The target was SycN, a type III secretion chaperone from Comamonas, of which the sequence used here may be one domain.

Target sequence: MSMEQALADLGHRIGIAALAPGPNDSLQLRFASGAALGVARQGEQVVVHLSEPVAAHEATVLLLRAMKRAALPEAGAAAIQPGLFSADGQDWLVLALRLAEQGLGARELEQAMQGLQTLLQRLRSD

The starting design was an 85-residue minibinder: MSEEYSAIMTLSQTRDEEGTTTFVLRLENEDGEVLYLRVEIDEDGNVEVFRIDENGNVIERDLEFEDVIRFRPGDDVRAHFLFAQ

Backbone model:
Amino acid sequence: MSMEQALADLGHRIGIAALAPGPNDSLQLRFASGAALGVARQGEQVVVHLSEPVAAHEATVLLLRAMKRAALPEAGAAAIQPGLFSADGQDWLVLALRLAEQGLGARELEQAMQGLQTLLQRLRSD
Amino acid sequence: MSEEYSAIMTLSQTRDEEGTTTFVLRLENEDGEVLYLRVEIDEDGNVEVFRIDENGNVIERDLEFEDVIRFRPGDDVRAHFLFAQ
């Protein structure tokens, strides 16, 4: 279906009313953990990204660790794209995935979120 | 070579027959200057880092990941993973 419908359905499943993209075809949610979820339309794709604040002295090490884990042969997730950026007065480690918008549903969004969260959690556990 | 970057994004990653994964990174500093890197990680976790031009041609080799990538951005950030520029 569309990103708008998939987000609305996801909001219903996780208890967030009126989950919808803003005027720039994107949405960002901040969680109590400090993590931020982003969903944005780009052409015929939807980019799902999960970000976590990082200390500046850890940023490069965590980026390399994310790249090494993404390089593992048994990584079951789609090609997760790690990165770093600064926003909102903080430094962020970002993990992103691209999904086709055609046929996109809440289940696919939730699965993408879980895959990103799993990788992010593994980076912290050494 | 060692600069502080405010945005680092993976533009691509591919895995070859020998099990080496190649990442192409785009690094941008606060002045909007751009650097491209190719990072190769083999099955054993060995890392090679190359500086490349925007067409993928190697400009510089034998770089160290943590020496080249020093991420200490200022208060303002231009990170746009969704719009690889």

The site spanned a target helix, bearing Thr60, Leu63, Leu64, Met67, Lys68 and Ala71, and a neighbouring strand running from Gln81 to Ser86. The binder paired its first strand with that target strand and laid side chains against the helix. Every structure here was modelled, and every effect on binding was a computational judgement of the interface rather than a measurement. Each design was made from, and compared with, the best one so far, called the template. All swaps were in the binder.

## Design 1: positions 8 and 10

The p.Ile8Val + p.Thr10Val variant was predicted to bind less avidly than the template. In the first strand, Val8 kept isoleucine's packing on target Leu63 and Leu84 and its backbone hydrogen bond with Leu84. Thr10 had hydrogen-bonded to target Gln81 and the backbone of Pro82, whereas Val10 only packed on Pro82. Valine has threonine's shape without its hydroxyl, so lost polar contact was a plausible cause, although the paired swaps could not be separated.

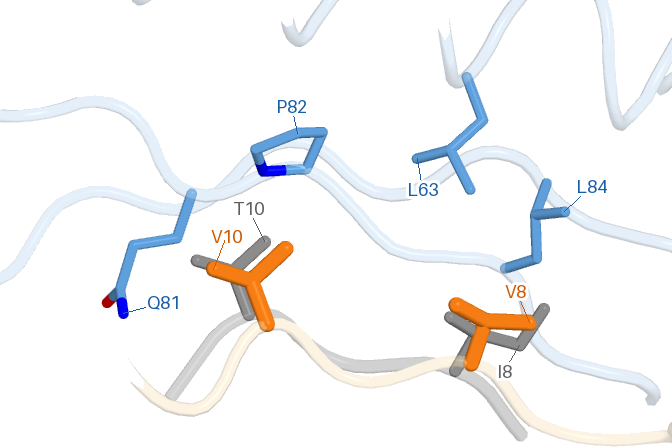
The p.Ile8Val + p.Thr10Val swaps near target Leu63, Gln81, Pro82 and Leu84, with old side chains in gray, new ones in orange and target residues in blue. In every panel, a dashed line is a polar contact in that particular model; the text counts only contacts that most of the models share.

## Design 2: position 10

The p.Thr10Gln swap compromised predicted affinity. Gln10 still touched target Gln81 but made neither of threonine's hydrogen bonds, and binder Gln13 lost its packing on target Ala79. Polarity alone was apparently not enough. Threonine holds its hydroxyl close to the backbone, while glutamine's amide probably reached too far for such a near partner.

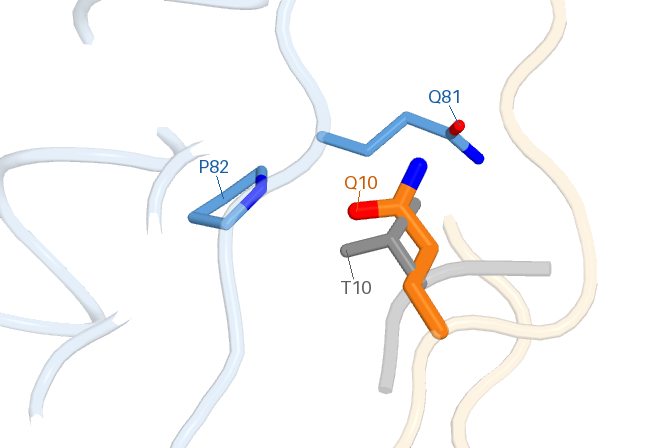
The p.Thr10Gln swap beside target Gln81 and Pro82.

## Design 3: position 8

For p.Ile8Trp, the computed outcome was a far looser binder. Ile8 had sat against target Leu63 and Leu84, but with tryptophan no reliable arrangement of the complex emerged. A bulky indole probably could not fit there while the two strands stayed paired.

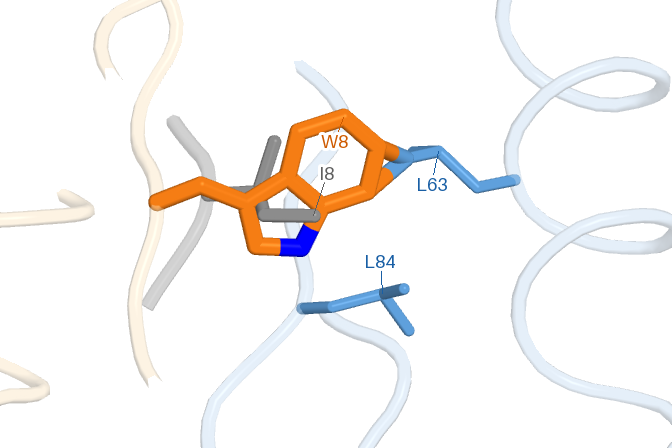
The p.Ile8Trp swap with target Leu63 and Leu84.

## Design 4: positions 21 and 23

The p.Thr21Arg + p.Phe23Glu variant was expected to bind less avidly than the template. In the binder's second strand, Thr21 had rested on target Ala71, and Phe23 on Met67 and Ala71. The variant could not be placed with confidence, leaving its contacts unknown. Both swaps brought charge to a nonpolar patch, where shedding water would be costly, and either could have been responsible.

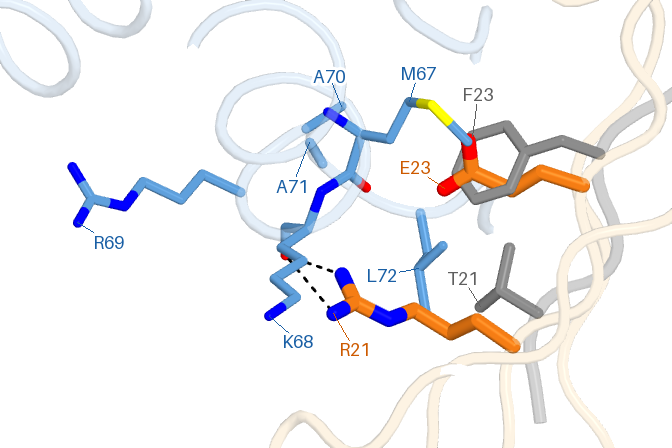
The p.Thr21Arg + p.Phe23Glu swaps near target Met67, Ala70 and Ala71.

## Design 5: positions 41 and 69

The p.Ile41Arg + p.Ile69Leu swaps severely compromised predicted affinity. Ile41, in the third strand, had packed on target Met67, Lys68 and Ala71, while Ile69, in a loop, had packed on target Thr60 and hydrogen-bonded to it through the backbone. The new binding geometry was uncertain. Arginine on a nonpolar surface beside a lysine looked the harsher change, but a cost from leucine could not be excluded.

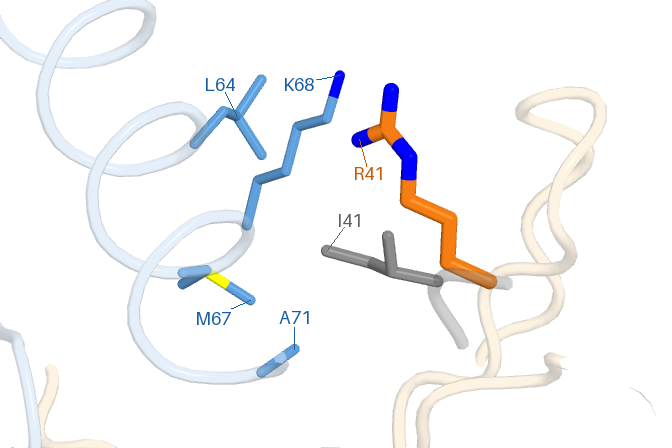
The p.Ile41Arg swap near target Leu64, Met67, Lys68 and Ala71.

## Design 6: positions 23 and 41

With p.Phe23Tyr + p.Ile41Ala, the prediction was for much looser binding. Binder Phe23 and Ile41 had jointly covered target Met67 and Ala71, and no dependable model of their replacements' contacts was obtained. Alanine may have left a cavity, tyrosine may have buried an unpaired hydroxyl, or both.

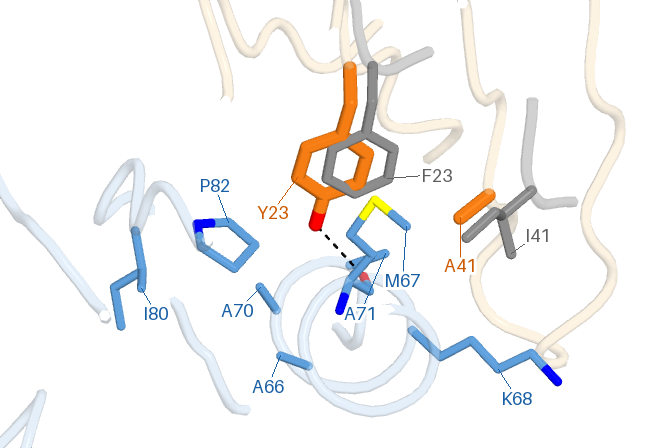
The p.Phe23Tyr + p.Ile41Ala swaps near target Met67, Lys68, Ala71 and Pro82.

## Design 7: positions 13 and 41

The p.Gln13Glu + p.Ile41Pro variant was predicted to bind far less avidly than the template, and its placement was unresolved. Binder Gln13 had packed on target Ala79 and hydrogen-bonded to the backbone of Ile80. Glutamate, unlike glutamine, cannot normally donate a hydrogen bond. Proline removed the isoleucine that faced the target helix and, lacking a backbone NH, may also have disrupted the binder's own sheet.

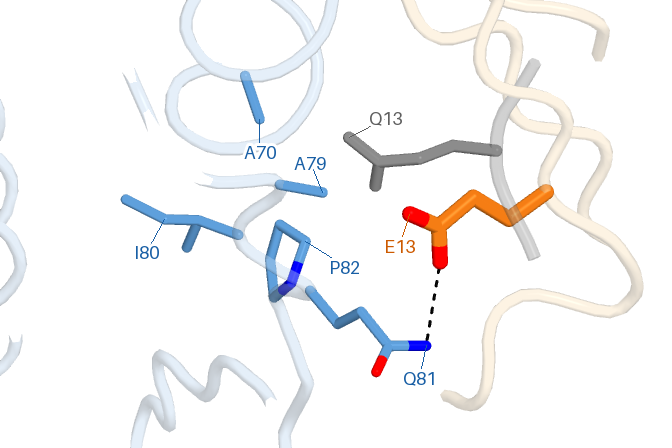
The p.Gln13Glu swap near target Ala79, Ile80 and Gln81.

## Design 8: positions 15 and 21

The p.Arg15Phe + p.Thr21Tyr swaps reduced expected affinity. Binder Arg15 had hydrogen-bonded to the backbone of target Ala71 and packed on Pro73, with binder Thr21 also touching Ala71. No trustworthy pose was found for the variant. Phenylalanine could not supply arginine's hydrogen bond, and two rings may have crowded the end of the target helix.

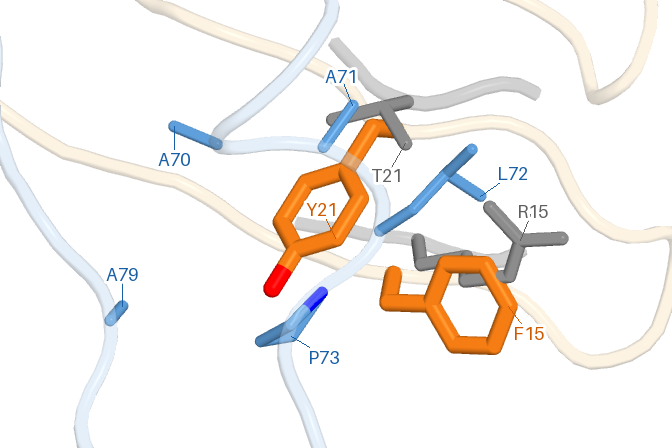
The p.Arg15Phe + p.Thr21Tyr swaps near target Ala71, Leu72 and Pro73.

## Design 9: positions 41 and 72

For p.Ile41Asn + p.Arg72Met, the computed result was a far looser binder, with no convincing docked structure. Arg72, in the binder's fifth strand, had made no steady target contact, so suspicion fell on the polar asparagine facing target Met67 and Ala71. Arginine, alanine, proline and asparagine at position 41 had all accompanied large predicted losses. That suggested a need for sizeable nonpolar packing, although each came with a second swap.

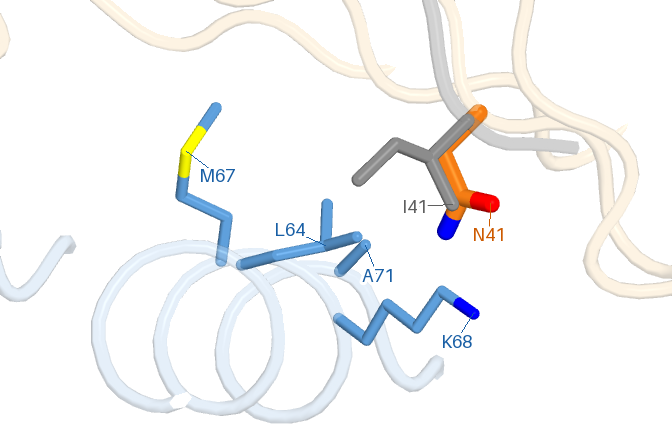
The p.Ile41Asn swap, laid onto the template's pose, near target Leu64, Met67, Lys68 and Ala71.

## Design 10: position 45

The p.Gly45Gln variant was predicted to bind more avidly than the template. Gly45, in the fourth strand, had only grazed target Lys68. Glutamine packed on that lysine and hydrogen-bonded to its backbone, which apparently outweighed the loss of contact between binder Glu66 and target Thr60. Here glutamine's reach seemed useful, bridging a gap that glycine left open. This design became the template.

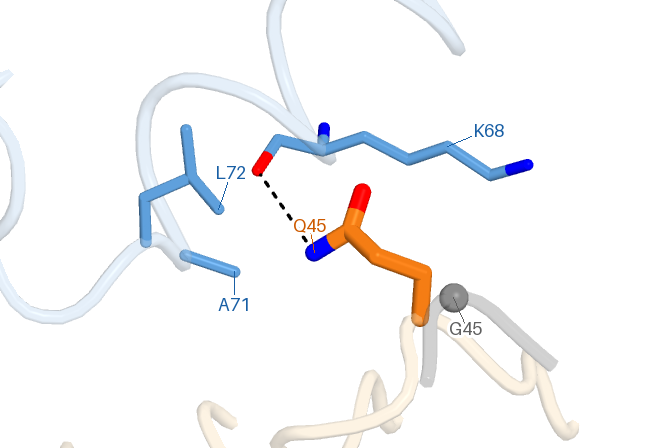
The p.Gly45Gln swap near target Lys68, Ala71 and Leu72.

## Design 11: positions 6 and 13

The p.Ser6Lys + p.Gln13Val swaps left predicted affinity about the same. Binder Ser6 had shared a backbone hydrogen bond with target Ser86, whereas Lys6 merely brushed Phe85. Val13 traded glutamine's hydrogen bonds to the target backbone at Ala78 and Ile80 for packing on Ala79 and Gln81. Elsewhere, binder Val77 paired with target Ser86 and binder Thr10 gained contacts, so gains may have offset losses. The template was unchanged.

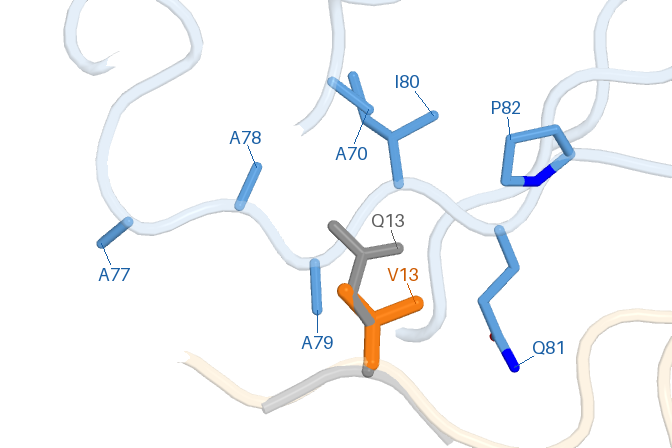
The p.Gln13Val swap near target Ala78, Ala79, Ile80 and Gln81.

## Design 12: position 71

With p.Phe71Gly, the binder was computed to be looser than the template. Phe71, in its fifth strand, had packed on target Ala59, Leu84, Phe85 and Asp91, while glycine made no lasting contact. The binder shifted, losing hydrogen bonds from its Gln13 to target Ile80 and from its Ile69 to target Thr60. The ring had probably both buried nonpolar surface and held the binder in register.

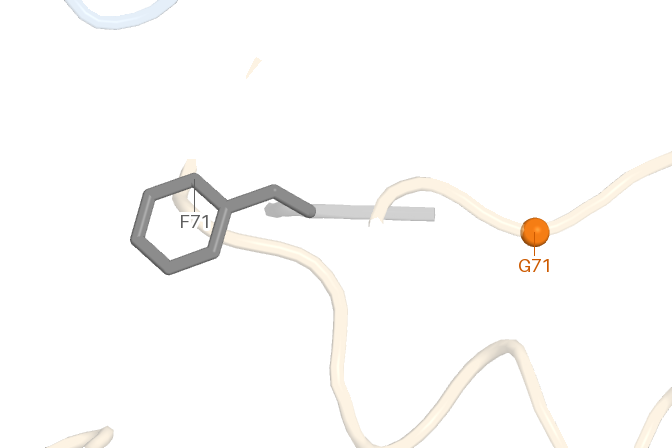
The p.Phe71Gly swap, with the old binder laid onto the new pose and no target residue close enough to draw.

## Design 13: positions 69 and 72

The p.Ile69Val + p.Arg72Ile variant was predicted to bind far more avidly than the template. Val69 kept isoleucine's packing and backbone hydrogen bond with target Thr60. Arg72 had only skimmed target Ser86, and Ile72 made no steady contact. Elsewhere, binder Thr10 gained a backbone hydrogen bond to target Gln81, binder Phe23 packed on target Ala71, and binder Glu66 returned to target Thr60, while binder Ser6 lost its bond with target Ser86.

Contacts at the swapped positions did not explain so large a gain. Isoleucine favors strands and may have steadied the binder, but neither swap was tested alone. Both were carried forward in the new template.

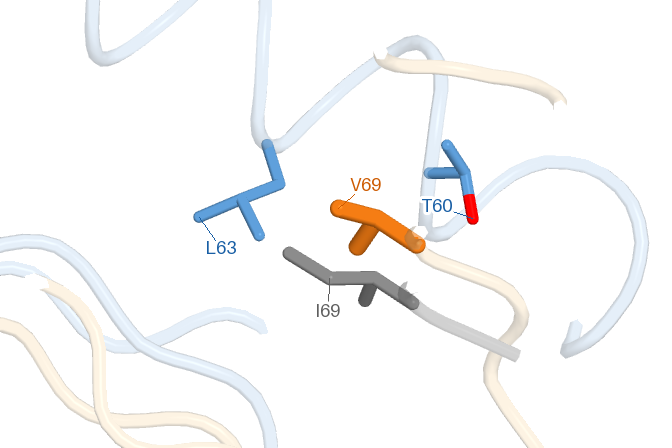
The p.Ile69Val swap beside target Thr60 and Leu63.

## Design 14: position 8

The p.Ile8Val swap, this time alone, compromised predicted affinity. Valine kept the packing and backbone bond with target Leu84 and even added contact with Leu63. However, binder Thr10 lost its backbone hydrogen bonds with target Gln81 and Pro82, and binder Phe23 left target Ala71. Removing one methyl group may have altered how the strand sat. With tryptophan also disfavored, the position appeared to need a closely matched size.

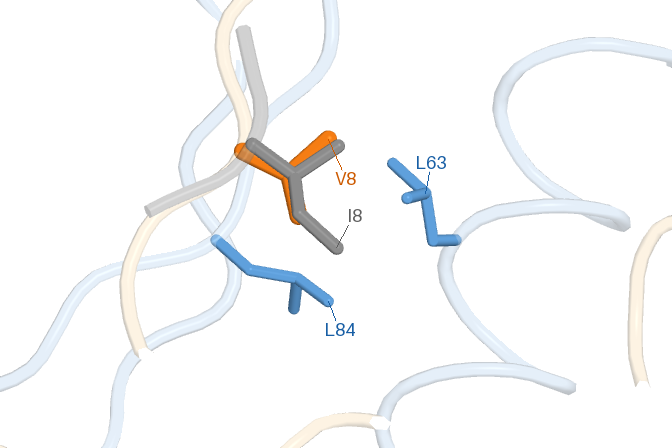
The p.Ile8Val swap with target Leu63 and Leu84.

## Design 15: position 73

For p.Pro73Ile, the prediction was a much looser binder. Pro73, in a binder loop, had packed on target Ala56 and Asp91, and isoleucine held neither contact. The pose moved, costing binder Thr10 its backbone bonds with target Gln81 and Pro82, and new packing by binder Phe23 and Phe81 evidently did not compensate. Proline's rigid ring had probably fixed the loop in a shape that suited the target.

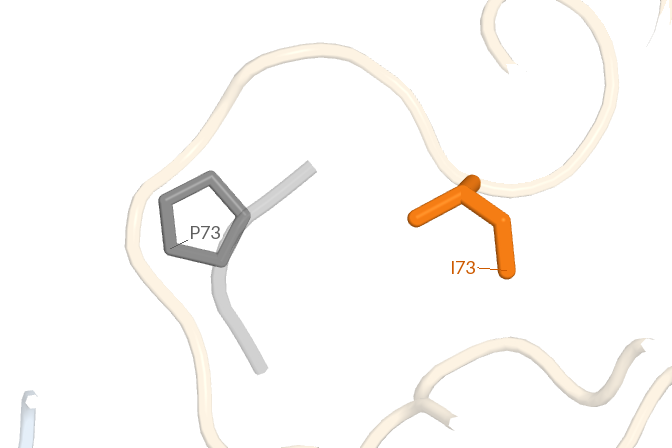
The p.Pro73Ile swap, with the old binder laid onto the new pose and no target residue near enough to draw.

## Design 16: position 21

The p.Thr21Val variant was expected to bind about as well as the template, which was retained. Valine packed on target Ala71 just as threonine had. Unlike binder Thr10, Thr21 had made no hydrogen bond to the target, so its compact shape seemed to matter more than its hydroxyl.

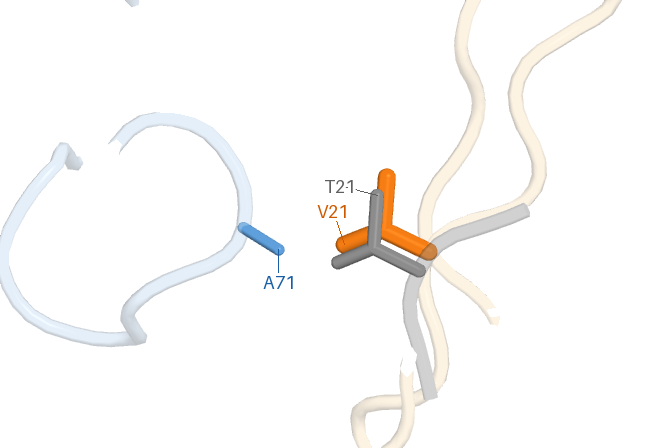
The p.Thr21Val swap beside target Ala71.

## The resulting binder

The best design overall was design 13, carrying p.Gly45Gln + p.Ile69Val + p.Arg72Ile. Its interface was modelled with confidence, and it was predicted to bind far better than the starting design.

Final sequence: MSEEYSAIMTLSQTRDEEGTTTFVLRLENEDGEVLYLRVEIDEDQNVEVFRIDENGNVIERDLEFEDVVRFIPGDDVRAHFLFAQ

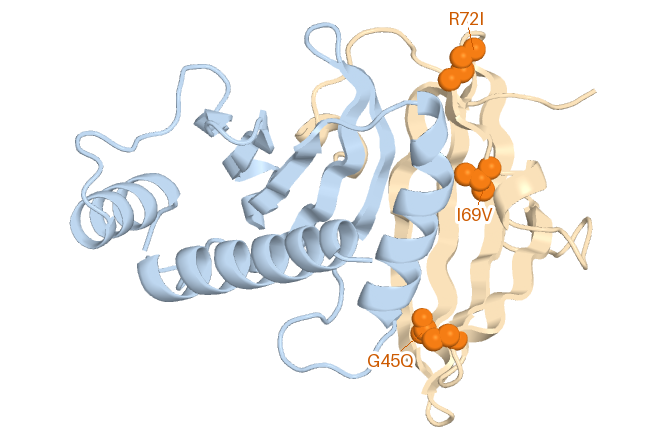
The whole final complex, with the target in pale blue, the binder in pale orange and side chains that differ from the start as orange spheres.

Along the target strand, the predictions favored backbone pairing, with a mid-sized isoleucine at binder position 8 against target Leu84 and a short, hydrogen-bonding threonine at binder position 10 beside target Gln81 and Pro82. On the target helix, they favored nonpolar cover of Met67 and Ala71 by binder Phe23 and Ile41, a lesson drawn from paired swaps, along with a small branched residue at binder position 21 and a glutamine at 45 to reach target Lys68.

Near target Ala56, Ala59, Phe85 and Asp91, they favored the binder's aromatic Phe71 and rigid Pro73. Binder Val69 and Ile72 were favored as a pair, while positions 6 and 13 tolerated a joint change. The predictions argued against charged or polar groups on the Met67 patch of the target, large rings at binder position 8 or at 15 and 21 together, and swaps that stripped away packing or altered the loop at binder position 73.